# Side-chain replacements in a minibinder for FliS

The target is the flagellar secretion chaperone FliS from Gammaproteobacteria.

Target sequence: MNIQGAVQSYSKVANESGVMNATPYRIIQMLMAGALDRISAAKGLIKRGDIIGKGKQVSDAISIINGLRRSLDHKIGGEIAANLDALYDYMVRQLMHASVHNDIDILDEVGRLLNTIKNGWDNIPDPAAGKTGVASQSVGISA

Starting binder sequence: MQEEIRRMFEEMLPRNFAVFERRIEEAPSDEARRFYESGLALFRAAAEAGDLGRALEVVVALLGPLAYPGAR

Predicted starting complex, target first:
């Protein structure tokens, strides 16, 4: 199941249960935010000496990033999907290395790279909200 | 940024230019064309400044939906 199908399933379940109506755009946004939260938590746990807790957080971040990888549409996305997949693979390899070595600097590096991707994603207009003003303004904001 | 990630970005730059140019050529409307032309200008400026983070942000903002088609 690609991310498009997963997003449609989430939207349907959320709507039927009276929970947040998440669009495809917002689900990907939340996955990126979730991975960032896990990386941040892992850094704190290393500082506190909680190595088991850190391992859990890093494992969860890797699972989220691999989900983003599996959801890529290489047929439609072509080169852009390949580029994102390569970046995600780099992040997973670096997260594994950081977890083995309790290396906060590597966690910081992955966090900055993922945050850069998320910042770009955040500037895509939200089609379900019908807000074209965000798209019109994103040129100056890509900052 | 580590040398590996820099090298990946340098390989991606000409490919990203080609994607922008194809989208401009194939744009179904003037609105779509101007959208990708503005994106190409931003991407080129960031790449020429050596601002790889900014370049990545622009690529994801404008071309990311192609990698996740249901998101647009």
């Amino acid at each position: 199941m690609n991310i498009q199908g997963a997003v449609q399933s989430y939207s349907k379940v959320a709507n039927e249960s009276g929970v947040m109506n998440a669009t495809p755009y917002r689900i990907i946004q939340m996955l990126m935010a979730g991975a960032l939260d896990r990386i941040s938590a892992a850094k704190g746990l290393i500082k506190r000496g909680d190595i088991i807790g850190k391992g859990k957080q890093v494992s969860d971040a890797i699972s989220i990033i691999n989900g983003l990888r599996r959801s890529l549409d290489h047929k439609i996305g072509g080169e852009i999907a390949a580029n994102l997949d390569a970046l995600y693979d780099y992040m997973v390899r670096q997260l594994m290395h950081a977890s083995v070595h309790n290396d906060i600097d590597i966690l910081d590096e992955v966090g900055r790279l993922l945050n850069t991707i998320k910042n770009g994603w955040d500037n895509i207009p939200d089609p379900a909200a019908g807000k074209t003003g965000v798209a019109s303004q994103s040129v100056g904001i890509s900052a | 940024m580590q040398e590996e990630i820099r090298r990946m970005f340098e390989e991606m730059l000409p490919r990203n230019f080609a994607v922008f140019e194809r989208r401009i050529e194939e744009a179904p409307s003037d609105e779509a064309r101007r959208f990708y032309e503005s994106g190409l200008a931003l991407f080129r400026a960031a790449a020429e400044a050596g601002d790889l983070g900014r370049a990545l942000e622009v690529v994801v903002a404008l071309l990311g939906p192609l990698a996740y088609p249901g998101a647009r």

All structures and binding effects described here are computed predictions, not measurements.

## Step 1: L42V+L56A

With L42V+L56A, the predicted affinity of the binder for the target falls. In the starting binder, L56 on helix 3 rests against target L87, T116 and I117, while L42 on helix 2 only grazes target V139. The variant cannot be placed reliably on FliS. Alanine is probably too short to cover this largely nonpolar patch, although the two replacements are not separated. The starting design remains the running best.

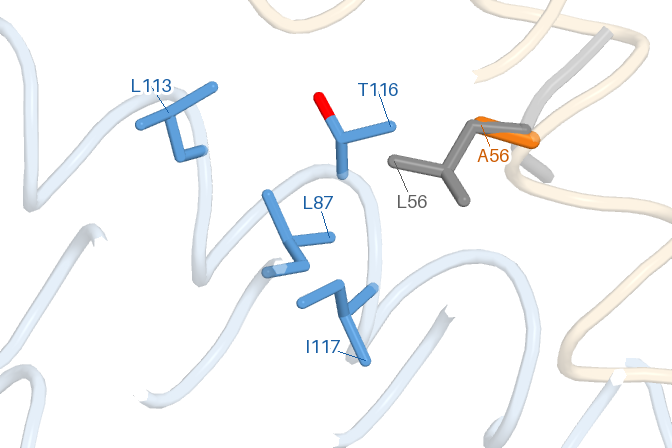
L56A beside target L87, L113, T116 and I117, with the old side chain gray, the new one orange and target residues blue. In every panel, a dashed line is a polar contact in that particular model; the discussion ignores those that don't recur across predictions.

## Step 2: L42F+G64K

The binder with L42F+G64K is predicted to underperform the running best. Binder G64, on helix 3, lightly touches target W121, and binder L42 is peripheral. Both replacements add bulk, and lysine may crowd a close approach to the target, but no dependable complex emerges to show this. Neither is kept.

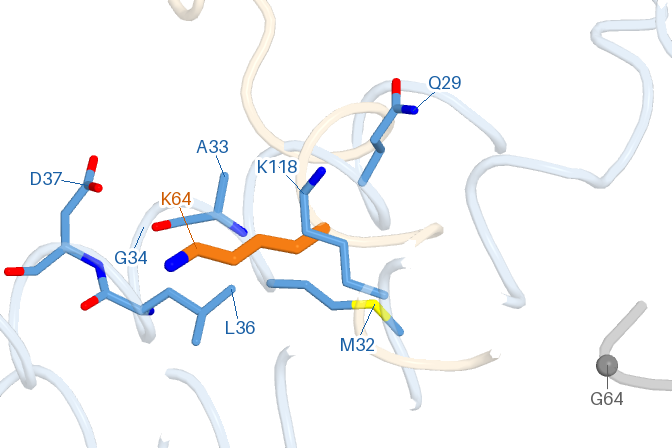
G64K, with the variant laid onto the earlier design's pose, shown with target M32, L36, D37 and K118.

## Step 3: V58S

Bearing V58S, the binder is expected to bind the target with about the same strength. Although position 58 belongs to helix 3, neither valine nor serine makes lasting contact with FliS, which may explain the tolerance. The running best retains valine.

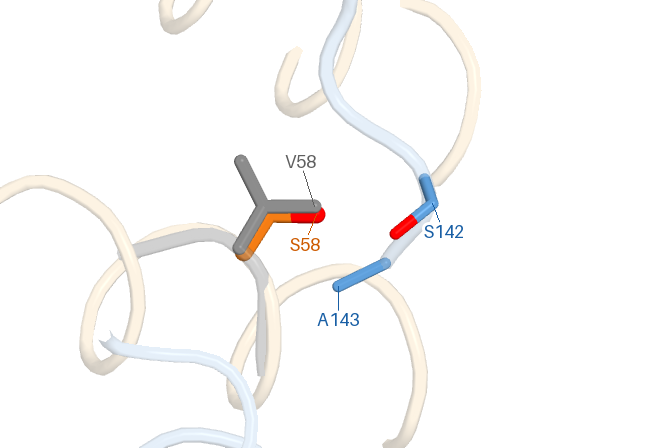
V58S shown with target S142 and A143.

## Step 4: L63W+G64M

L63W+G64M is likely a setback for predicted binding. On helix 3, binder L63 sits against target I80, and binder G64 lies near target W121. The variant has no trustworthy bound arrangement. Two larger neighbors may overfill this space despite their hydrophobic character, and the pair is dropped.

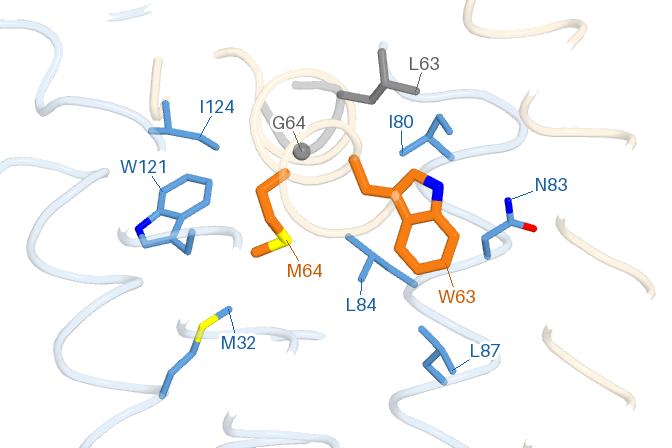
L63W+G64M shown with target I80, L84, W121 and I124.

## Step 5: I5L

It seems that I5L, when placed in the running best, is highly favorable to modelled binding. Isoleucine at this helix 1 position contacts target Y90. Leucine keeps that contact and also reaches target L113, while elsewhere binder Y68 gains packing against target L68. The two side chains are equal in size, so moving the branch one carbon outward probably improves the hydrophobic fit. This variant becomes the running best.

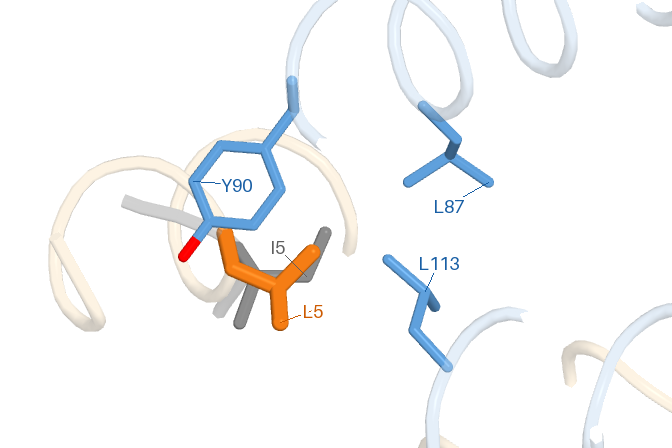
I5L shown with target L87, Y90 and L113.

## Step 6: V19R+R54N

With V19R+R54N, computed affinity falls sharply. Binder V19 on helix 1 brushes target E79 and I80, whereas R54 on helix 3 has no persistent target partner. Arginine might seem suited to the nearby glutamate, but a salt bridge needs suitable geometry as well as opposite charges. The variant's placement is too uncertain to assign a cause, and both replacements are discarded.

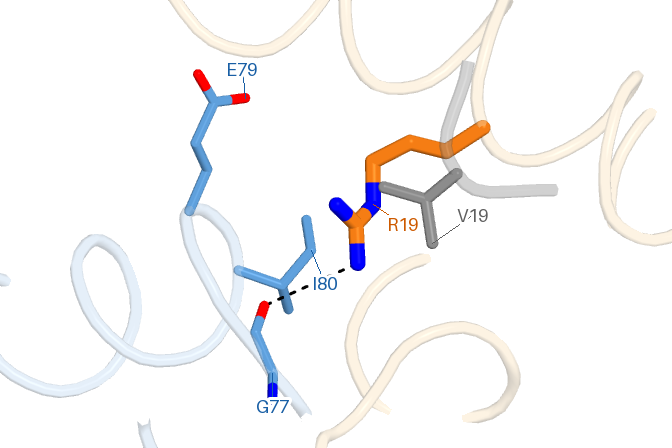
V19R shown with target G77, E79 and I80.

## Step 7: Y68I

The binder with Y68I is predicted to underperform the running best by a wide margin. From a binder loop, Y68 nestles among target I28, L68, S71, L72 and W121, and hydrogen-bonds to target Y88 and the backbone of target L68. Isoleucine retains only the contacts with I28, S71 and W121, and binder R15, P69 and A71 also lose packing. The pocket appears to need both a ring to fill it and a hydroxyl to satisfy its polar groups. Tyrosine stays.

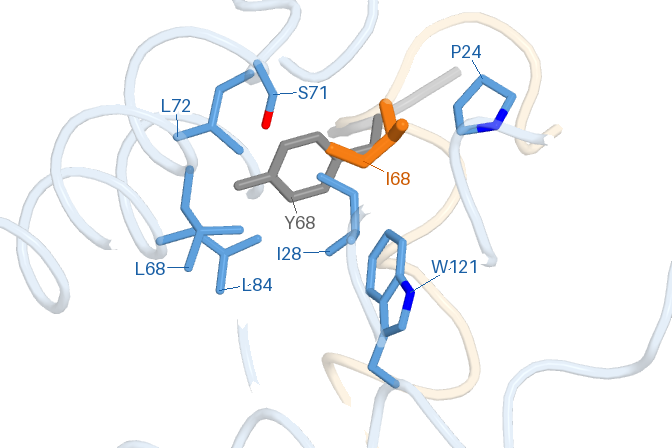
Y68I shown with target I28, L68, S71, L72 and W121.

## Step 8: Q2E+E4D

Bearing Q2E+E4D, the binder is expected to bind far less strongly. Q2, in its N-terminal loop, skims target Y90 and E109, and glutamate there puts a negative charge close to that of E109. On helix 1, shortening E4 to aspartate removes a salt bridge to target R93 and most of the contact with Y90. Repulsion and lost reach could both contribute, and the pair is rejected.

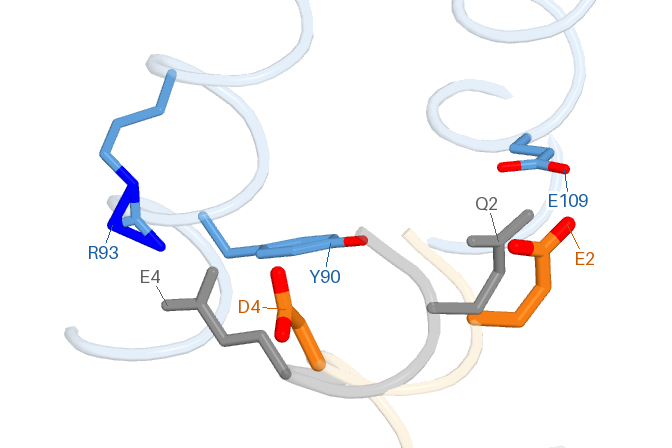
Q2E+E4D shown with target Y90, R93 and E109.

## Step 9: M12Q+N16Q

M12Q+N16Q is likely a major setback for predicted binding. On helix 1 of the running best, M12 lies against target N83, and N16 lightly touches target I80 and N83. No reliable complex is obtained for the variant. Making position 12 more polar or lengthening the amide at 16 could disturb the fit, but their effects cannot be told apart. Neither carries forward.

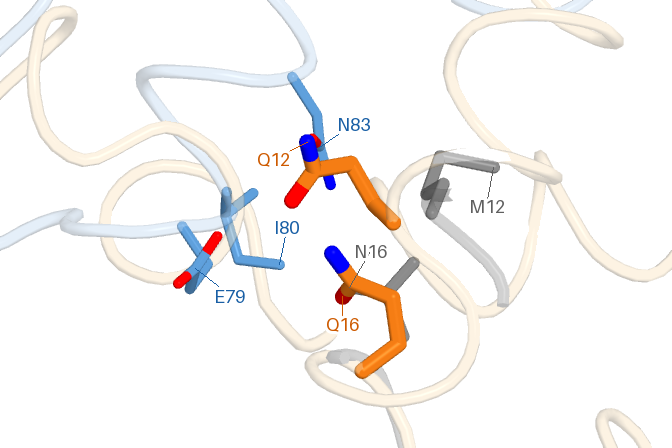
M12Q+N16Q, with the variant laid onto the earlier design's pose, shown with target E79, I80 and N83.

## Step 10: L62H

Placed in the running best, L62H seems strongly favorable to computed binding. Neither leucine nor histidine at this helix 3 position holds a steady contact with FliS, so the contacts do not explain the gain. An effect on the binder's own conformation is one possibility. L62H joins I5L in the running best.

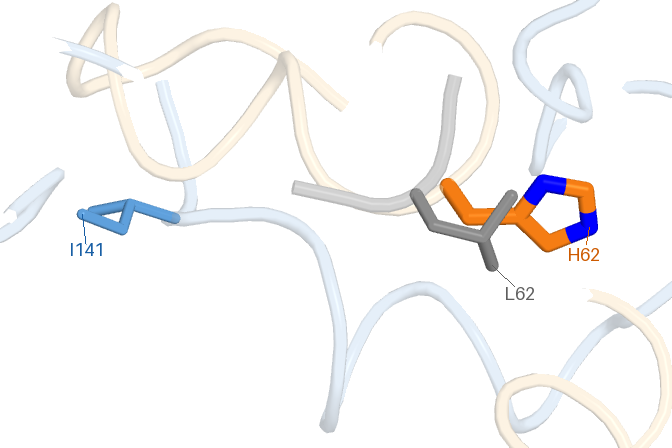
L62H shown with target I141.

## Step 11: Y36Q

With Y36Q, predicted affinity falls. This helix 2 position has no consistent target contact before or after the replacement. The ring may help support the binder's fold, though the interface offers no direct explanation. Y36 is retained.

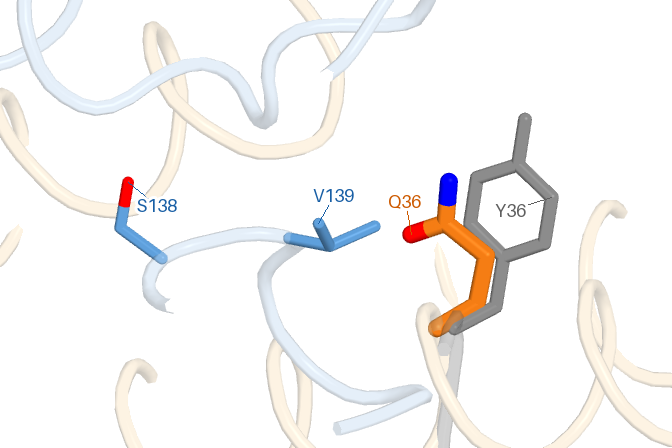
Y36Q shown with target S138 and V139.

## Step 12: G64S

The binder with G64S underperforms the running best in the predictions. Glycine grazes target I80 and W121, and serine grazes target W121 and I124. The losses appear nearby: binder P65 leaves target I124, binder A67 leaves target I80, and binder Y68 loses its hydrogen bond to the target L68 backbone. Even a small side chain seems to disturb the end of helix 3, consistent with the paired replacements that put lysine or methionine here. Glycine stays.

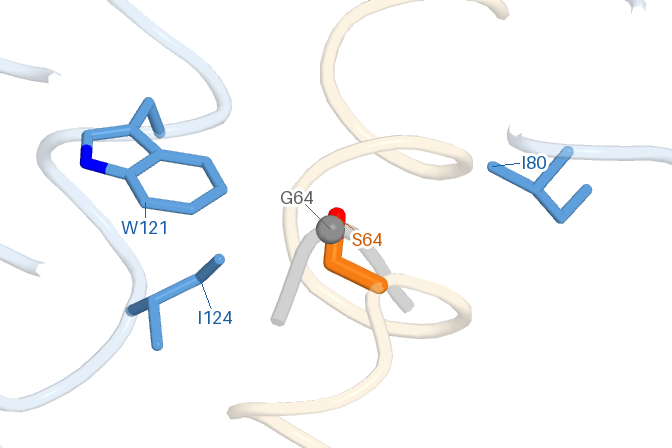
G64S shown with target I80, W121 and I124.

## Step 13: E4D

Bearing E4D alone, the binder has essentially unchanged predicted binding strength. Aspartate again gives up the salt bridge to target R93 and most contact with target Y90, and binder A71 loses its packing against target W121. The bridge therefore looks dispensable. This points to Q2E, or the combination, as the problem in step 8, although the binder has since gained H62. E4D is not adopted.

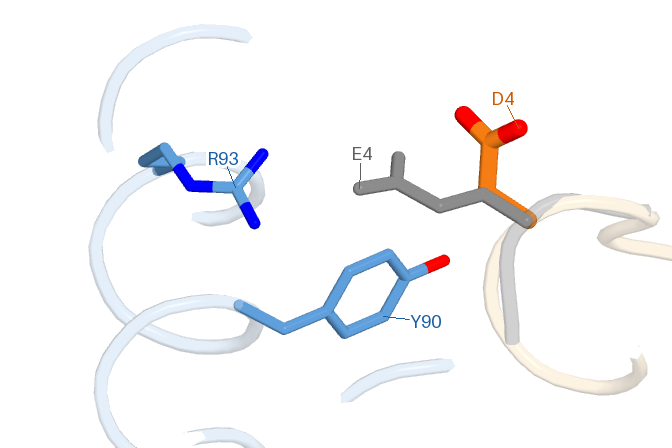
E4D shown with target Y90 and R93.

## Step 14: F35M

F35M is likely a wash for modelled binding. Binder F35 on helix 2 leans on target P125, which methionine scarcely reaches, and binder A61 loses contact with target N123. These peripheral contacts apparently contribute little. The running best is unchanged.

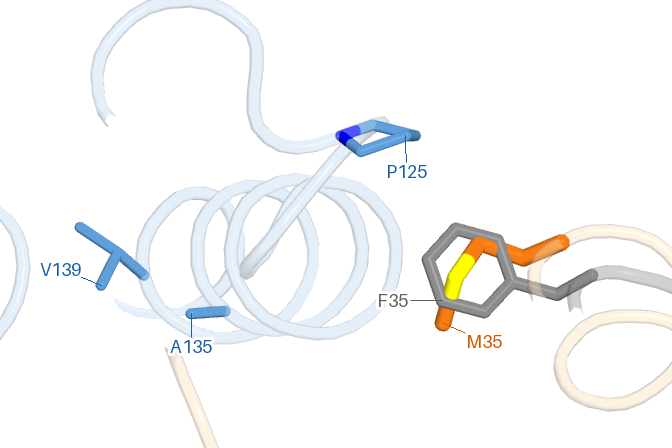
F35M shown with target P125, A135 and V139.

## Step 15: Q2S+F9L

It seems that Q2S+F9L, added to the running best, is favorable to predicted binding. Where binder Q2 only brushes target Y90 and E109, serine hydrogen-bonds to both and adds a backbone hydrogen bond to E109. On helix 1, L9 keeps the contact of F9 with target L87 but not with target L113. Binder A61 also loses contact with target N123. The new hydrogen bonds plausibly outweigh the lost packing, but neither replacement is tested alone. Both enter the running best.

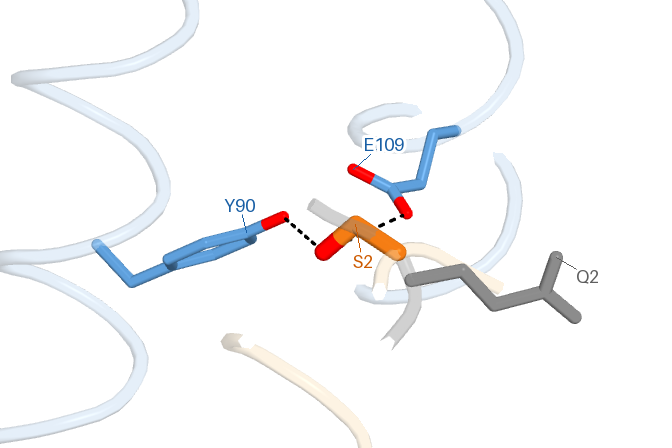
Q2S shown with target Y90 and E109.

## Step 16: A41E+A61G

With A41E+A61G, computed affinity stays about where it was. Binder position 41 on helix 2 makes no lasting target contact in either form. On helix 3, A61 rests on target G120, whereas glycine only skims G120 and I124. The methyl group appears unnecessary, at least in this pairing. Neither replacement is kept.

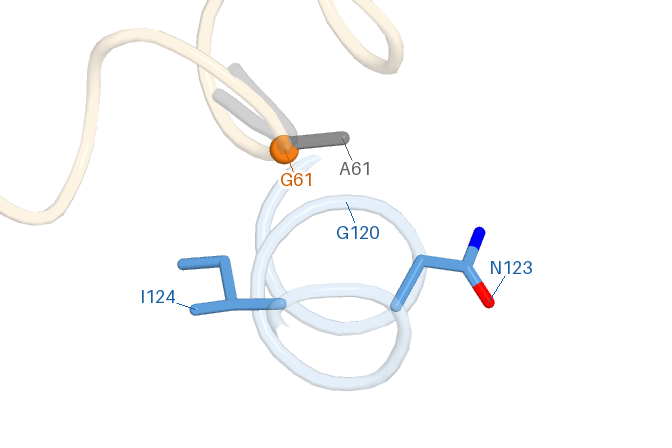
A61G shown with target G120, N123 and I124.

## The design with Q2S+I5L+F9L+L62H

The overall best design carries Q2S+I5L+F9L+L62H. It is predicted to bind far better than the starting design, and its interface is modelled with confidence.

Final sequence: MSEELRRMLEEMLPRNFAVFERRIEEAPSDEARRFYESGLALFRAAAEAGDLGRALEVVVAHLGPLAYPGAR

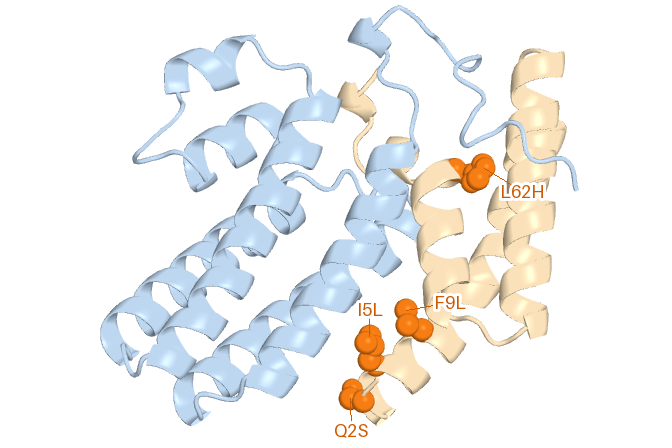
The whole final complex, with the target pale blue, the binder pale orange and side chains that differ from the start as orange spheres.

## What FliS wants from a binder

The predictions favor a hydrophobic face built from binder helices 1 and 3. Binder L5, M8, L9 and M12 cover the target surface around L87, Y90 and L113, with leucine much preferred to isoleucine at position 5. Binder L56, V59, V60 and L63 extend this face over target I80, I117 and W121. Beyond them, the predictions favor glycine at binder position 64 and tyrosine at 68, whose ring and hydroxyl both engage FliS.

At the edge, a small hydrogen-bonding serine at binder position 2 is favored, at least alongside L9. Away from the interface, histidine at 62 and tyrosine at 36 are preferred for reasons the contacts do not reveal.

The predictions argue against adding a side chain at binder position 64 or trading Y68 for isoleucine. With less certainty, because the evidence comes from paired replacements, they also discourage negative charge near target E109, a shortened residue at binder position 56, tryptophan at 63, arginine at 19, and glutamines at 12 and 16.